# Editing a minibinder against a DUF1064 domain-containing protein

The target is a DUF1064 domain-containing protein from Pseudomonadota.

Target sequence: MKAGKQNKTEAAYEDSVLKPAMQAGEILWYRFEGVKLRLADNTFYTPDYAVMRADGAIEVHEVKGHWMDDARVKIKVAAEQYPFRFIAVKPLPKKRGGGWETEVFS

Starting binder sequence: QSLMTKLQNLAEQFANLINSMKEELGELEAKLGAGEDEELTKRQIAHAKRTIAYSQKYYRATVAAMKKLAQ

The two are predicted to dock like this:
Amino acid sequence: MKAGKQNKTEAAYEDSVLKPAMQAGEILWYRFEGVKLRLADNTFYTPDYAVMRADGAIEVHEVKGHWMDDARVKIKVAAEQYPFRFIAVKPLPKKRGGGWETEVFS
Amino acid sequence: QSLMTKLQNLAEQFANLINSMKEELGELEAKLGAGEDEELTKRQIAHAKRTIAYSQKYYRATVAAMKKLAQ
């Protein structure tokens, strides 16, 4: 229950970025924990969001409230095995204009 | 991991994505039948169909690469 549920930061990202992007036609589809990526025997990685852009490109979006040590390892390992674009997003404070900072893993 | 193993894992992911998206499409089609928000639901159905089509294309391309590697 604790790790698999959408938290406030993830909900804010969905509401402020993903839903508007879908309404604007920039993405076709997104789903919270929408893919479960096999990294090795009995080792899986479930990203926060799976996304398909309008041109068919598949992305994984990780919402960085906290980085656990193993989470960064999993995203790096997944990026070497799957031809998806892996990004992490972190909220910027409102006093600095708000929005989201992006880190690309390739 | 070998290239063949990586391709097999990828094909599995596209198949899972296709199945998941077909479930979502079925839910959207039921919602359309209920009549609420018809224009939004029609757009969501169109997007779901495009997502499925891309995923099927990726799946077929992955299988083709596996066949070529096996030659």

Every structure here, and every gain, loss or tie, is computed rather than measured.

## Thr51Val

If Thr51Val is tested, it should come out ahead of the starting design. Thr51, in the binder's second helix, rests against target Trp29 and Met52. Valine keeps both contacts and adds target Leu28. It trades a hydroxyl for a methyl group at nearly the same size, which probably suits these nonpolar neighbors. Elsewhere, binder Thr5 meets target Arg38, and binder Lys6 hydrogen-bonds to the backbone of target Gln81. This mutant becomes the template, the best design so far, on which further edits are made.

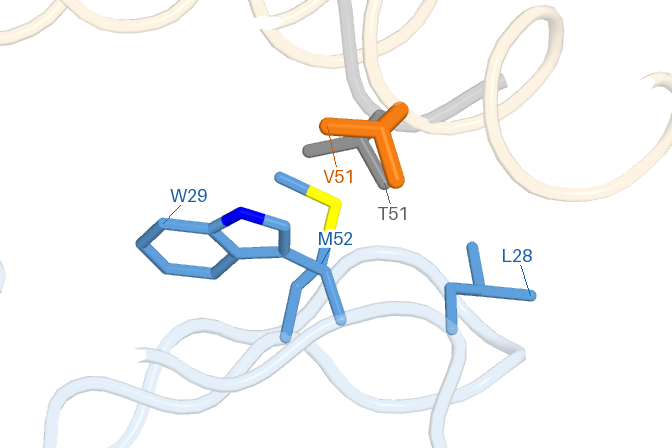
Thr51Val, with the old side chain in gray, the new one in orange, and target Leu28, Trp29 and Met52 in blue. Throughout, dashed lines are the polar contacts of just the one model drawn; the text follows the consensus of the predictions, so the two can differ.

## Tyr58Met

Incorporating Tyr58Met is predicted to reduce affinity sharply. Tyr58, farther along the second helix, lies against target Gly56 and Ile58 and hydrogen-bonds to the Gly56 backbone. Flexible methionine has no comparable polar group and may fit this spot poorly. The mutant cannot be placed reliably on the target, however, so the cause is uncertain. The template is unchanged.

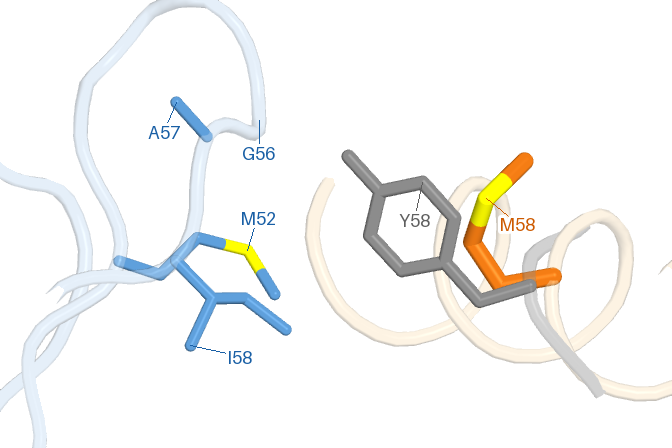
Tyr58Met, laid onto the template's pose, near target Gly56 and Ile58.

## Tyr54Arg + Tyr58Gln

All told, the Tyr54Arg + Tyr58Gln mutant is expected to bind far more weakly than the template. Binder Tyr54 spreads across target Leu28, Met52, Asp55 and Gly56 and hydrogen-bonds to the Asp55 backbone, while binder Tyr58 sits one turn away. Replacing both rings with flexible polar chains plausibly leaves this surface poorly covered. No dependable bound structure emerges, neither edit can be blamed alone, and both are dropped.

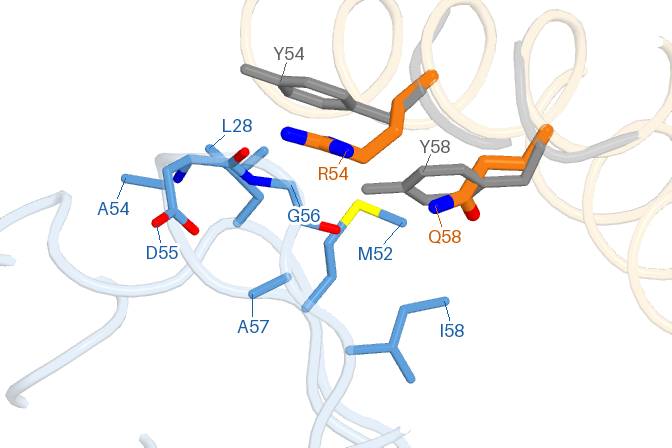
Tyr54Arg + Tyr58Gln, laid onto the template's pose, near target Leu28, Met52, Gly56 and Ile58.

## Phe14Asn + Leu17Pro

Once Phe14Asn + Leu17Pro is in the sequence, predicted affinity is much lower. In the binder's first helix, Phe14 contacts target Ile58 and Phe84, and Leu17 contacts target Trp29. Asparagine brings a polar amide to a hydrophobic patch, and proline tends to break helices. Either could explain why the mutant has no clear binding position. The template stays.

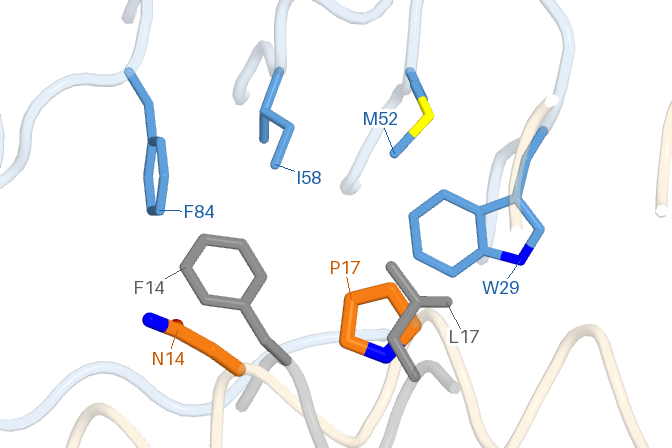
Phe14Asn + Leu17Pro, laid onto the template's pose, near target Trp29, Ile58 and Phe84.

## Arg50Tyr

If Arg50Tyr is tested, it should fall far behind the template. Arg50, in the binder's second helix, leans on target Leu28 and hydrogen-bonds to the backbone of target Ala54. A rigid, neutral ring may be a poor substitute for a slender, charged chain, although the mutant's contacts cannot be assigned. Arginine is retained.

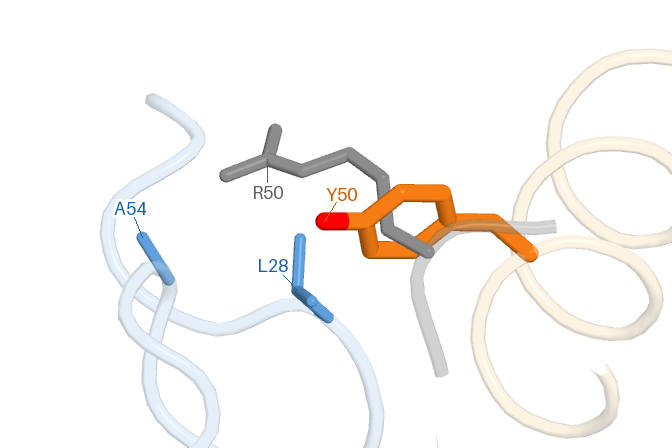
Arg50Tyr beside target Leu28 and Ala54.

## Gln13Gly

Incorporating Gln13Gly is expected to reduce affinity. Gln13, in the binder's first helix, hydrogen-bonds to the backbone of target Lys36, whereas glycine makes no lasting contact. Binder Lys6 also shifts its hydrogen bond from the backbone of target Gln81 to the side chain. The loss probably reflects an emptied interface position, glycine's low helix propensity, or both. The edit is not kept.

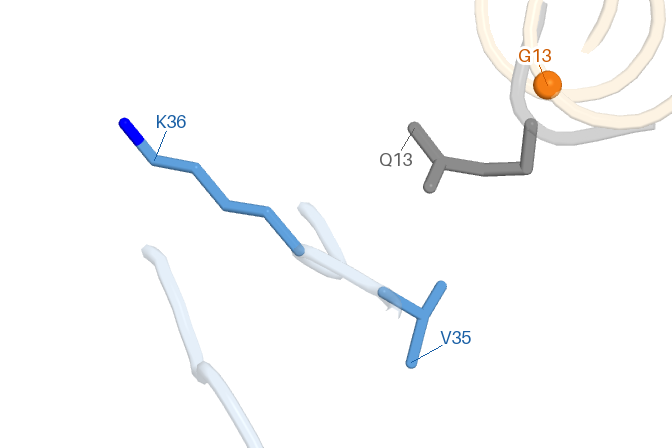
Gln13Gly beside target Val35 and Lys36.

## Glu24Arg

All told, the Glu24Arg mutant is predicted to bind much more weakly. Glu24, in the binder's first helix, forms a salt bridge with target Arg31, while its replacement finds no stable partner. Reversing the charge removes an attraction and probably adds repulsion between the two arginines. The template keeps glutamate.

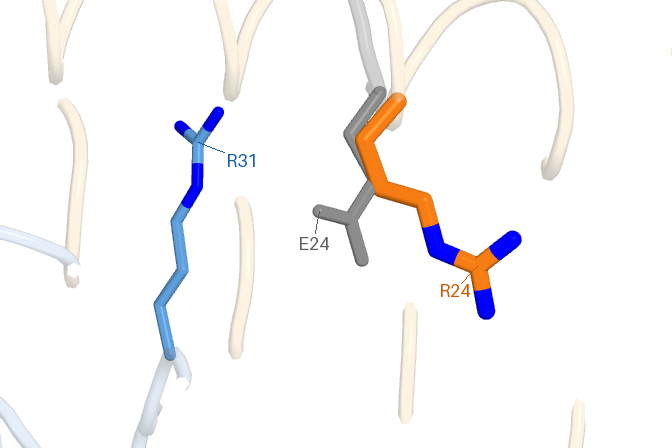
Glu24Arg beside target Arg31.

## Arg50Trp

With Arg50Trp in the sequence, computed affinity is far lower. Arginine's contacts with target Leu28 and Ala54 give way to a complex too uncertain to interpret. Tryptophan is hydrophobic enough to suit a leucine neighbor, so, as with tyrosine, ring bulk or lost charge is the likelier problem. The edit is discarded.

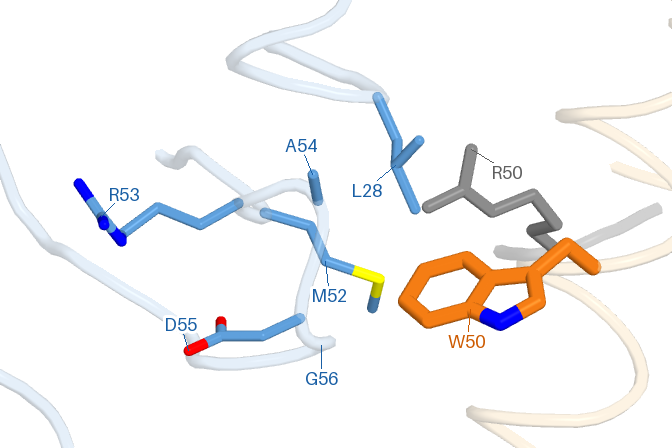
Arg50Trp, laid onto the template's pose, near target Leu28, Met52 and Ala54.

## Gln13Glu + Glu24Gln + Tyr54Ser

If Gln13Glu + Glu24Gln + Tyr54Ser is tested, it should trail the template by a wide margin. The edits put a charge on the partner of the target Lys36 backbone, neutralize the partner of target Arg31, and remove the ring covering target Leu28 and Met52. The last two seem costly, but the mutant has no reliable placement and the effects cannot be separated. None is kept.

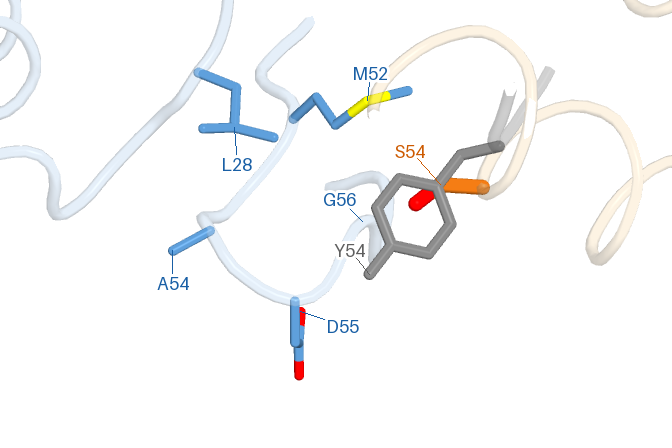
Tyr54Ser near target Leu28, Met52, Asp55 and Gly56.

## Gln13Asp + Arg50Ile + Val51Met

Incorporating Gln13Asp + Arg50Ile + Val51Met is predicted to cut affinity severely. Aspartate may be unable to reproduce glutamine's bond to target Lys36. Isoleucine lacks arginine's reach and charge near target Ala54, and methionine may crowd valine's site against target Leu28, Trp29 and Met52. Without a trustworthy bound structure, these remain possibilities. The template stands.

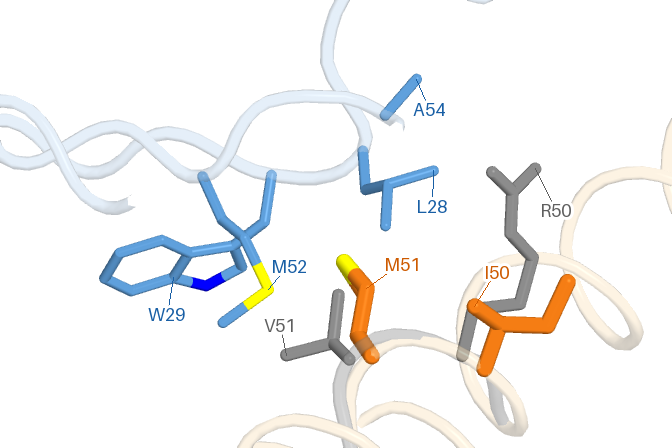
Arg50Ile + Val51Met, laid onto the template's pose, near target Leu28, Trp29, Met52 and Ala54.

## Tyr54Leu

All told, the Tyr54Leu mutant is expected to bind far more weakly. It has no well-defined position on the target, and this time the loss traces to binder position 54 alone. Hydrophobicity seems insufficient: branched leucine probably cannot match a flat ring's coverage of target Leu28, Met52, Asp55 and Gly56. Tyrosine stays.

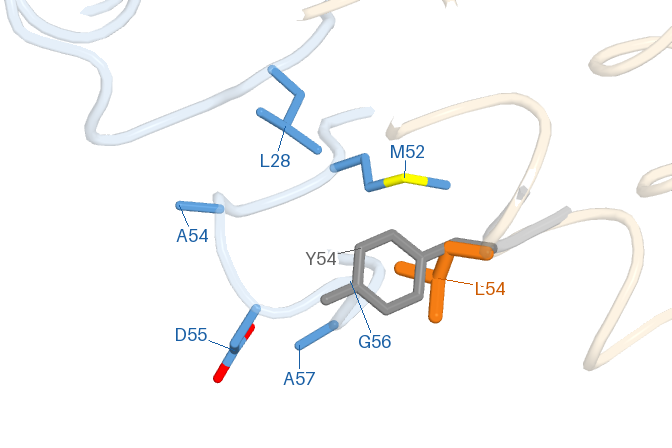
Tyr54Leu, laid onto the template's pose, near target Leu28, Met52, Asp55 and Gly56.

## Tyr54Pro

Once Tyr54Pro is in the sequence, modelled affinity drops steeply. Proline removes the ring and its hydrogen bond to target Asp55, and it probably distorts the binder's second helix because it has no backbone amide hydrogen. No convincing complex results, and the template is unchanged.

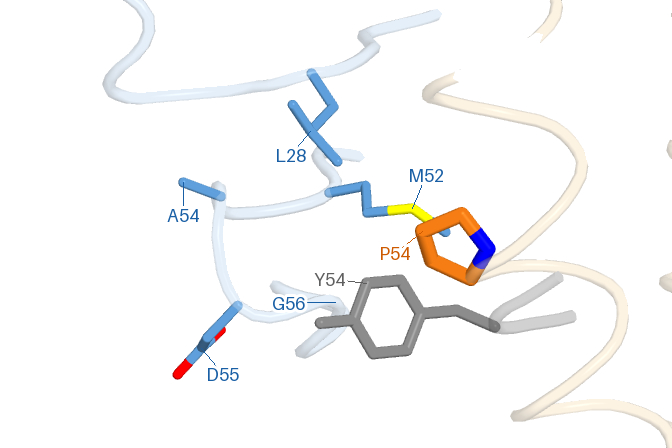
Tyr54Pro near target Leu28, Met52, Asp55 and Gly56.

## Gln13Val + Tyr54Phe + Tyr58Asn

If Gln13Val + Tyr54Phe + Tyr58Asn is tested, it should come out ahead of the template. Val13 exchanges the hydrogen bond to target Lys36 for nonpolar contact with target Phe84. Phe54 loses the bond to the target Asp55 backbone but covers the same residues, suggesting that the ring matters more than the hydroxyl. Asn58 only grazes target Gly56, and the contacts do not explain why it is tolerated here when methionine alone is not.

Along the binder's N-terminal stretch, Gln1 now meets target Gln81 and bonds to the backbone of target Leu39, while Asn9 replaces Leu10 against target Tyr82. Binder Thr5 leaves target Arg38, and binder Lys6 loses its backbone bond to target Gln81. No single edit can take the credit, and all three enter the template.

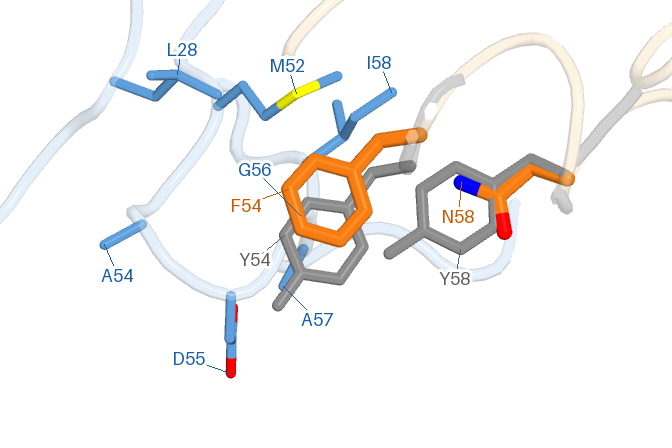
Tyr54Phe + Tyr58Asn near target Leu28, Met52, Gly56 and Ile58.

## Ser20Asp + Phe54Tyr

Incorporating Ser20Asp + Phe54Tyr is predicted to leave affinity about the same. Ser20, in the binder's first helix, has no persistent contact, and aspartate only brushes target Met1. Tyr54 preserves the ring contacts and adds a hydrogen bond to the backbone of target Ala54. That bond may merely repay the cost of taking a hydroxyl out of water. Neither edit is adopted.

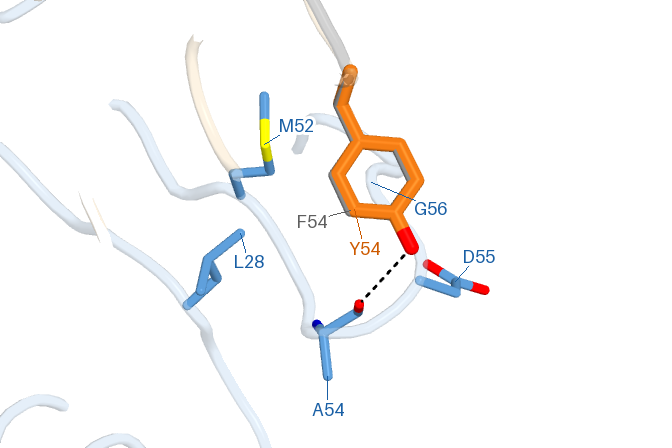
Phe54Tyr near target Leu28, Met52 and Ala54.

## Lys6Leu + Phe14Leu

All told, the Lys6Leu + Phe14Leu mutant is expected to bind about as well as the template. Leu6 touches target Gln81 as lysine does, while the smaller Leu14 nearly loses contact with target Ile58. Binder Val13 gains target Val35 and Leu37, and binder Gln1 leaves target Gln81. These small shifts may offset one another. The template is retained.

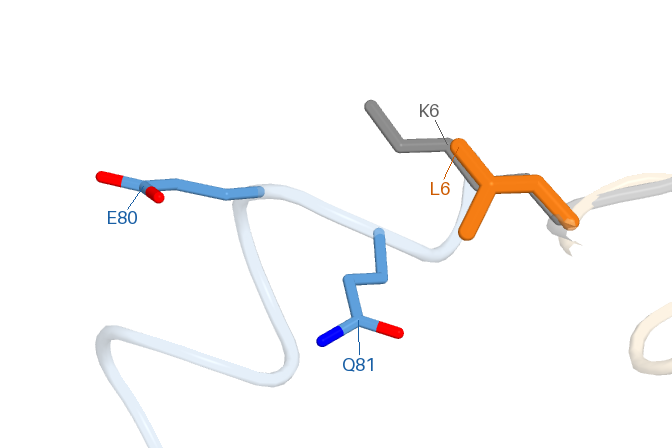
Lys6Leu beside target Glu80 and Gln81.

## His47Ile + Phe54Tyr

Once His47Ile + Phe54Tyr is in the sequence, predicted affinity is higher. His47, in the binder's second helix, contacts only target Leu28, whereas isoleucine also reaches target Trp29. Tyr54 again adds a bond to the target Ala54 backbone. Since that edit brings no gain alongside Ser20Asp, broader nonpolar packing by isoleucine is a plausible cause, but neither edit is tested alone. Both join the template.

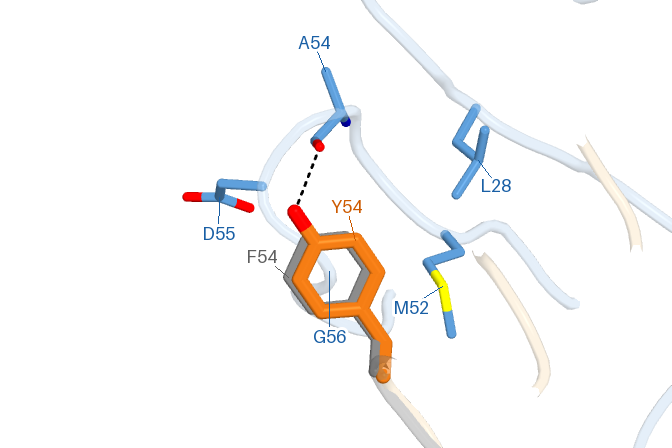
Phe54Tyr near target Leu28, Met52, Ala54 and Asp55.

## Arg50Lys

If Arg50Lys is tested, it should come out level with the template. Binder Arg50 now rests on target Leu28 without its earlier hydrogen bond, and lysine makes the same contact. Set against the tyrosine and tryptophan results, this suggests a preference for a long, flexible, positive side chain. Arginine stays.

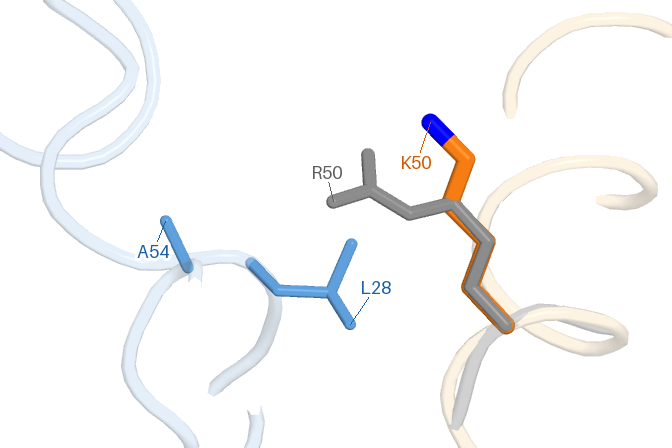
Arg50Lys beside target Leu28 and Ala54.

## Lys6Arg + Ser20Asp + Ala48Val

Incorporating Lys6Arg + Ser20Asp + Ala48Val is not expected to alter affinity appreciably. Arg6 keeps lysine's contact with target Gln81. At two previously unengaged binder positions, Asp20 hydrogen-bonds to the backbone of target Met1 and Val48 skims target Arg31. Binder Val13 loses a contact with target Tyr82. A bond to a presumably mobile chain end may be worth little, and the edits are left out.

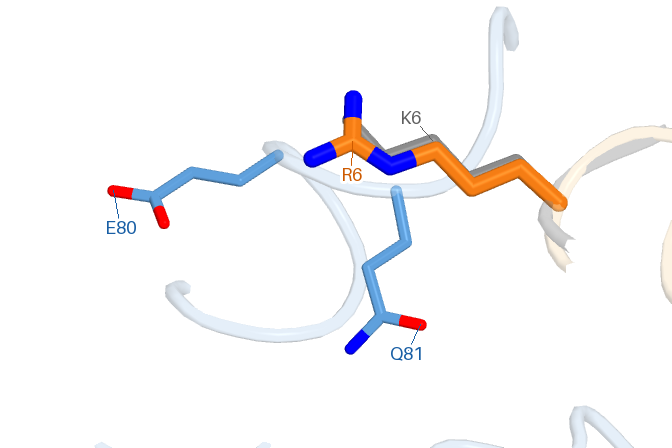
Lys6Arg beside target Glu80 and Gln81.

## Glu12Lys

All told, the Glu12Lys mutant is predicted to bind much as the template does. Glu12, in the binder's first helix, forms a salt bridge with target Arg38. Lysine has no regular partner, and binder Val13 again loses target Tyr82. The contacts do not explain why this charge reversal is tolerated when Glu24Arg is so costly. The template keeps Glu12.

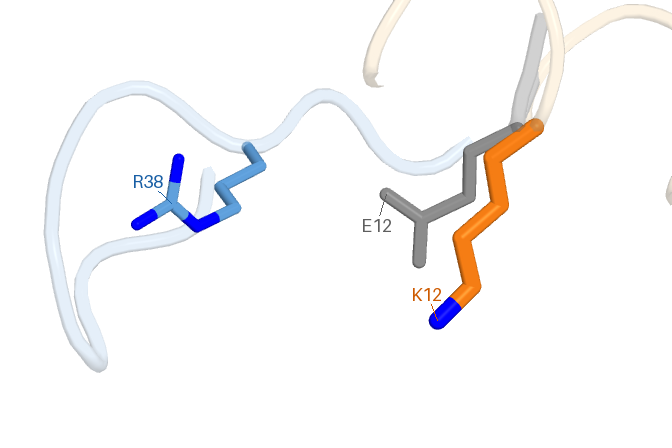
Glu12Lys beside target Arg38.

## Gln13Val + His47Ile + Thr51Val + Tyr58Asn

The best design overall is the template formed by His47Ile + Phe54Tyr. It carries these four net edits, with position 54 back at tyrosine. Its interface is modelled with confidence, and it is predicted to bind far better than the start.

Final binder sequence: QSLMTKLQNLAEVFANLINSMKEELGELEAKLGAGEDEELTKRQIAIAKRVIAYSQKNYRATVAAMKKLAQ

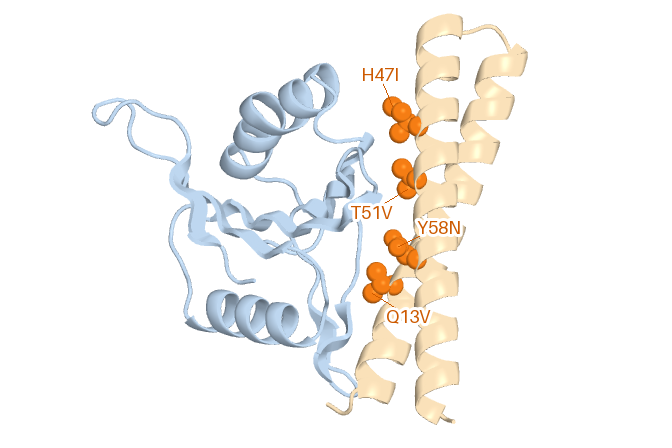
The final complex, with the target in pale blue, the binder in pale orange, and side chains that differ from the start as orange spheres.

## What this target wants from a binder

The predictions favor nonpolar coverage of target Leu28, Trp29 and Met52, supplied by binder Ile47, Val51 and an aromatic ring at 54, either tyrosine or phenylalanine. In the binder's first helix, Leu17 and Met21 also cover target Trp29, while Leu10, Val13 and Phe14 gather around target Phe84. Among charged binder residues, the predictions favor glutamate at 24, facing target Arg31, and arginine or lysine at 50. Binder positions 6, 12 and 20 tolerate the replacements tried.

The binder edits to avoid are nonaromatic residues at 54, aromatic rings at 50, arginine at 24, glycine at 13, methionine at 58, and probably proline within either interface helix.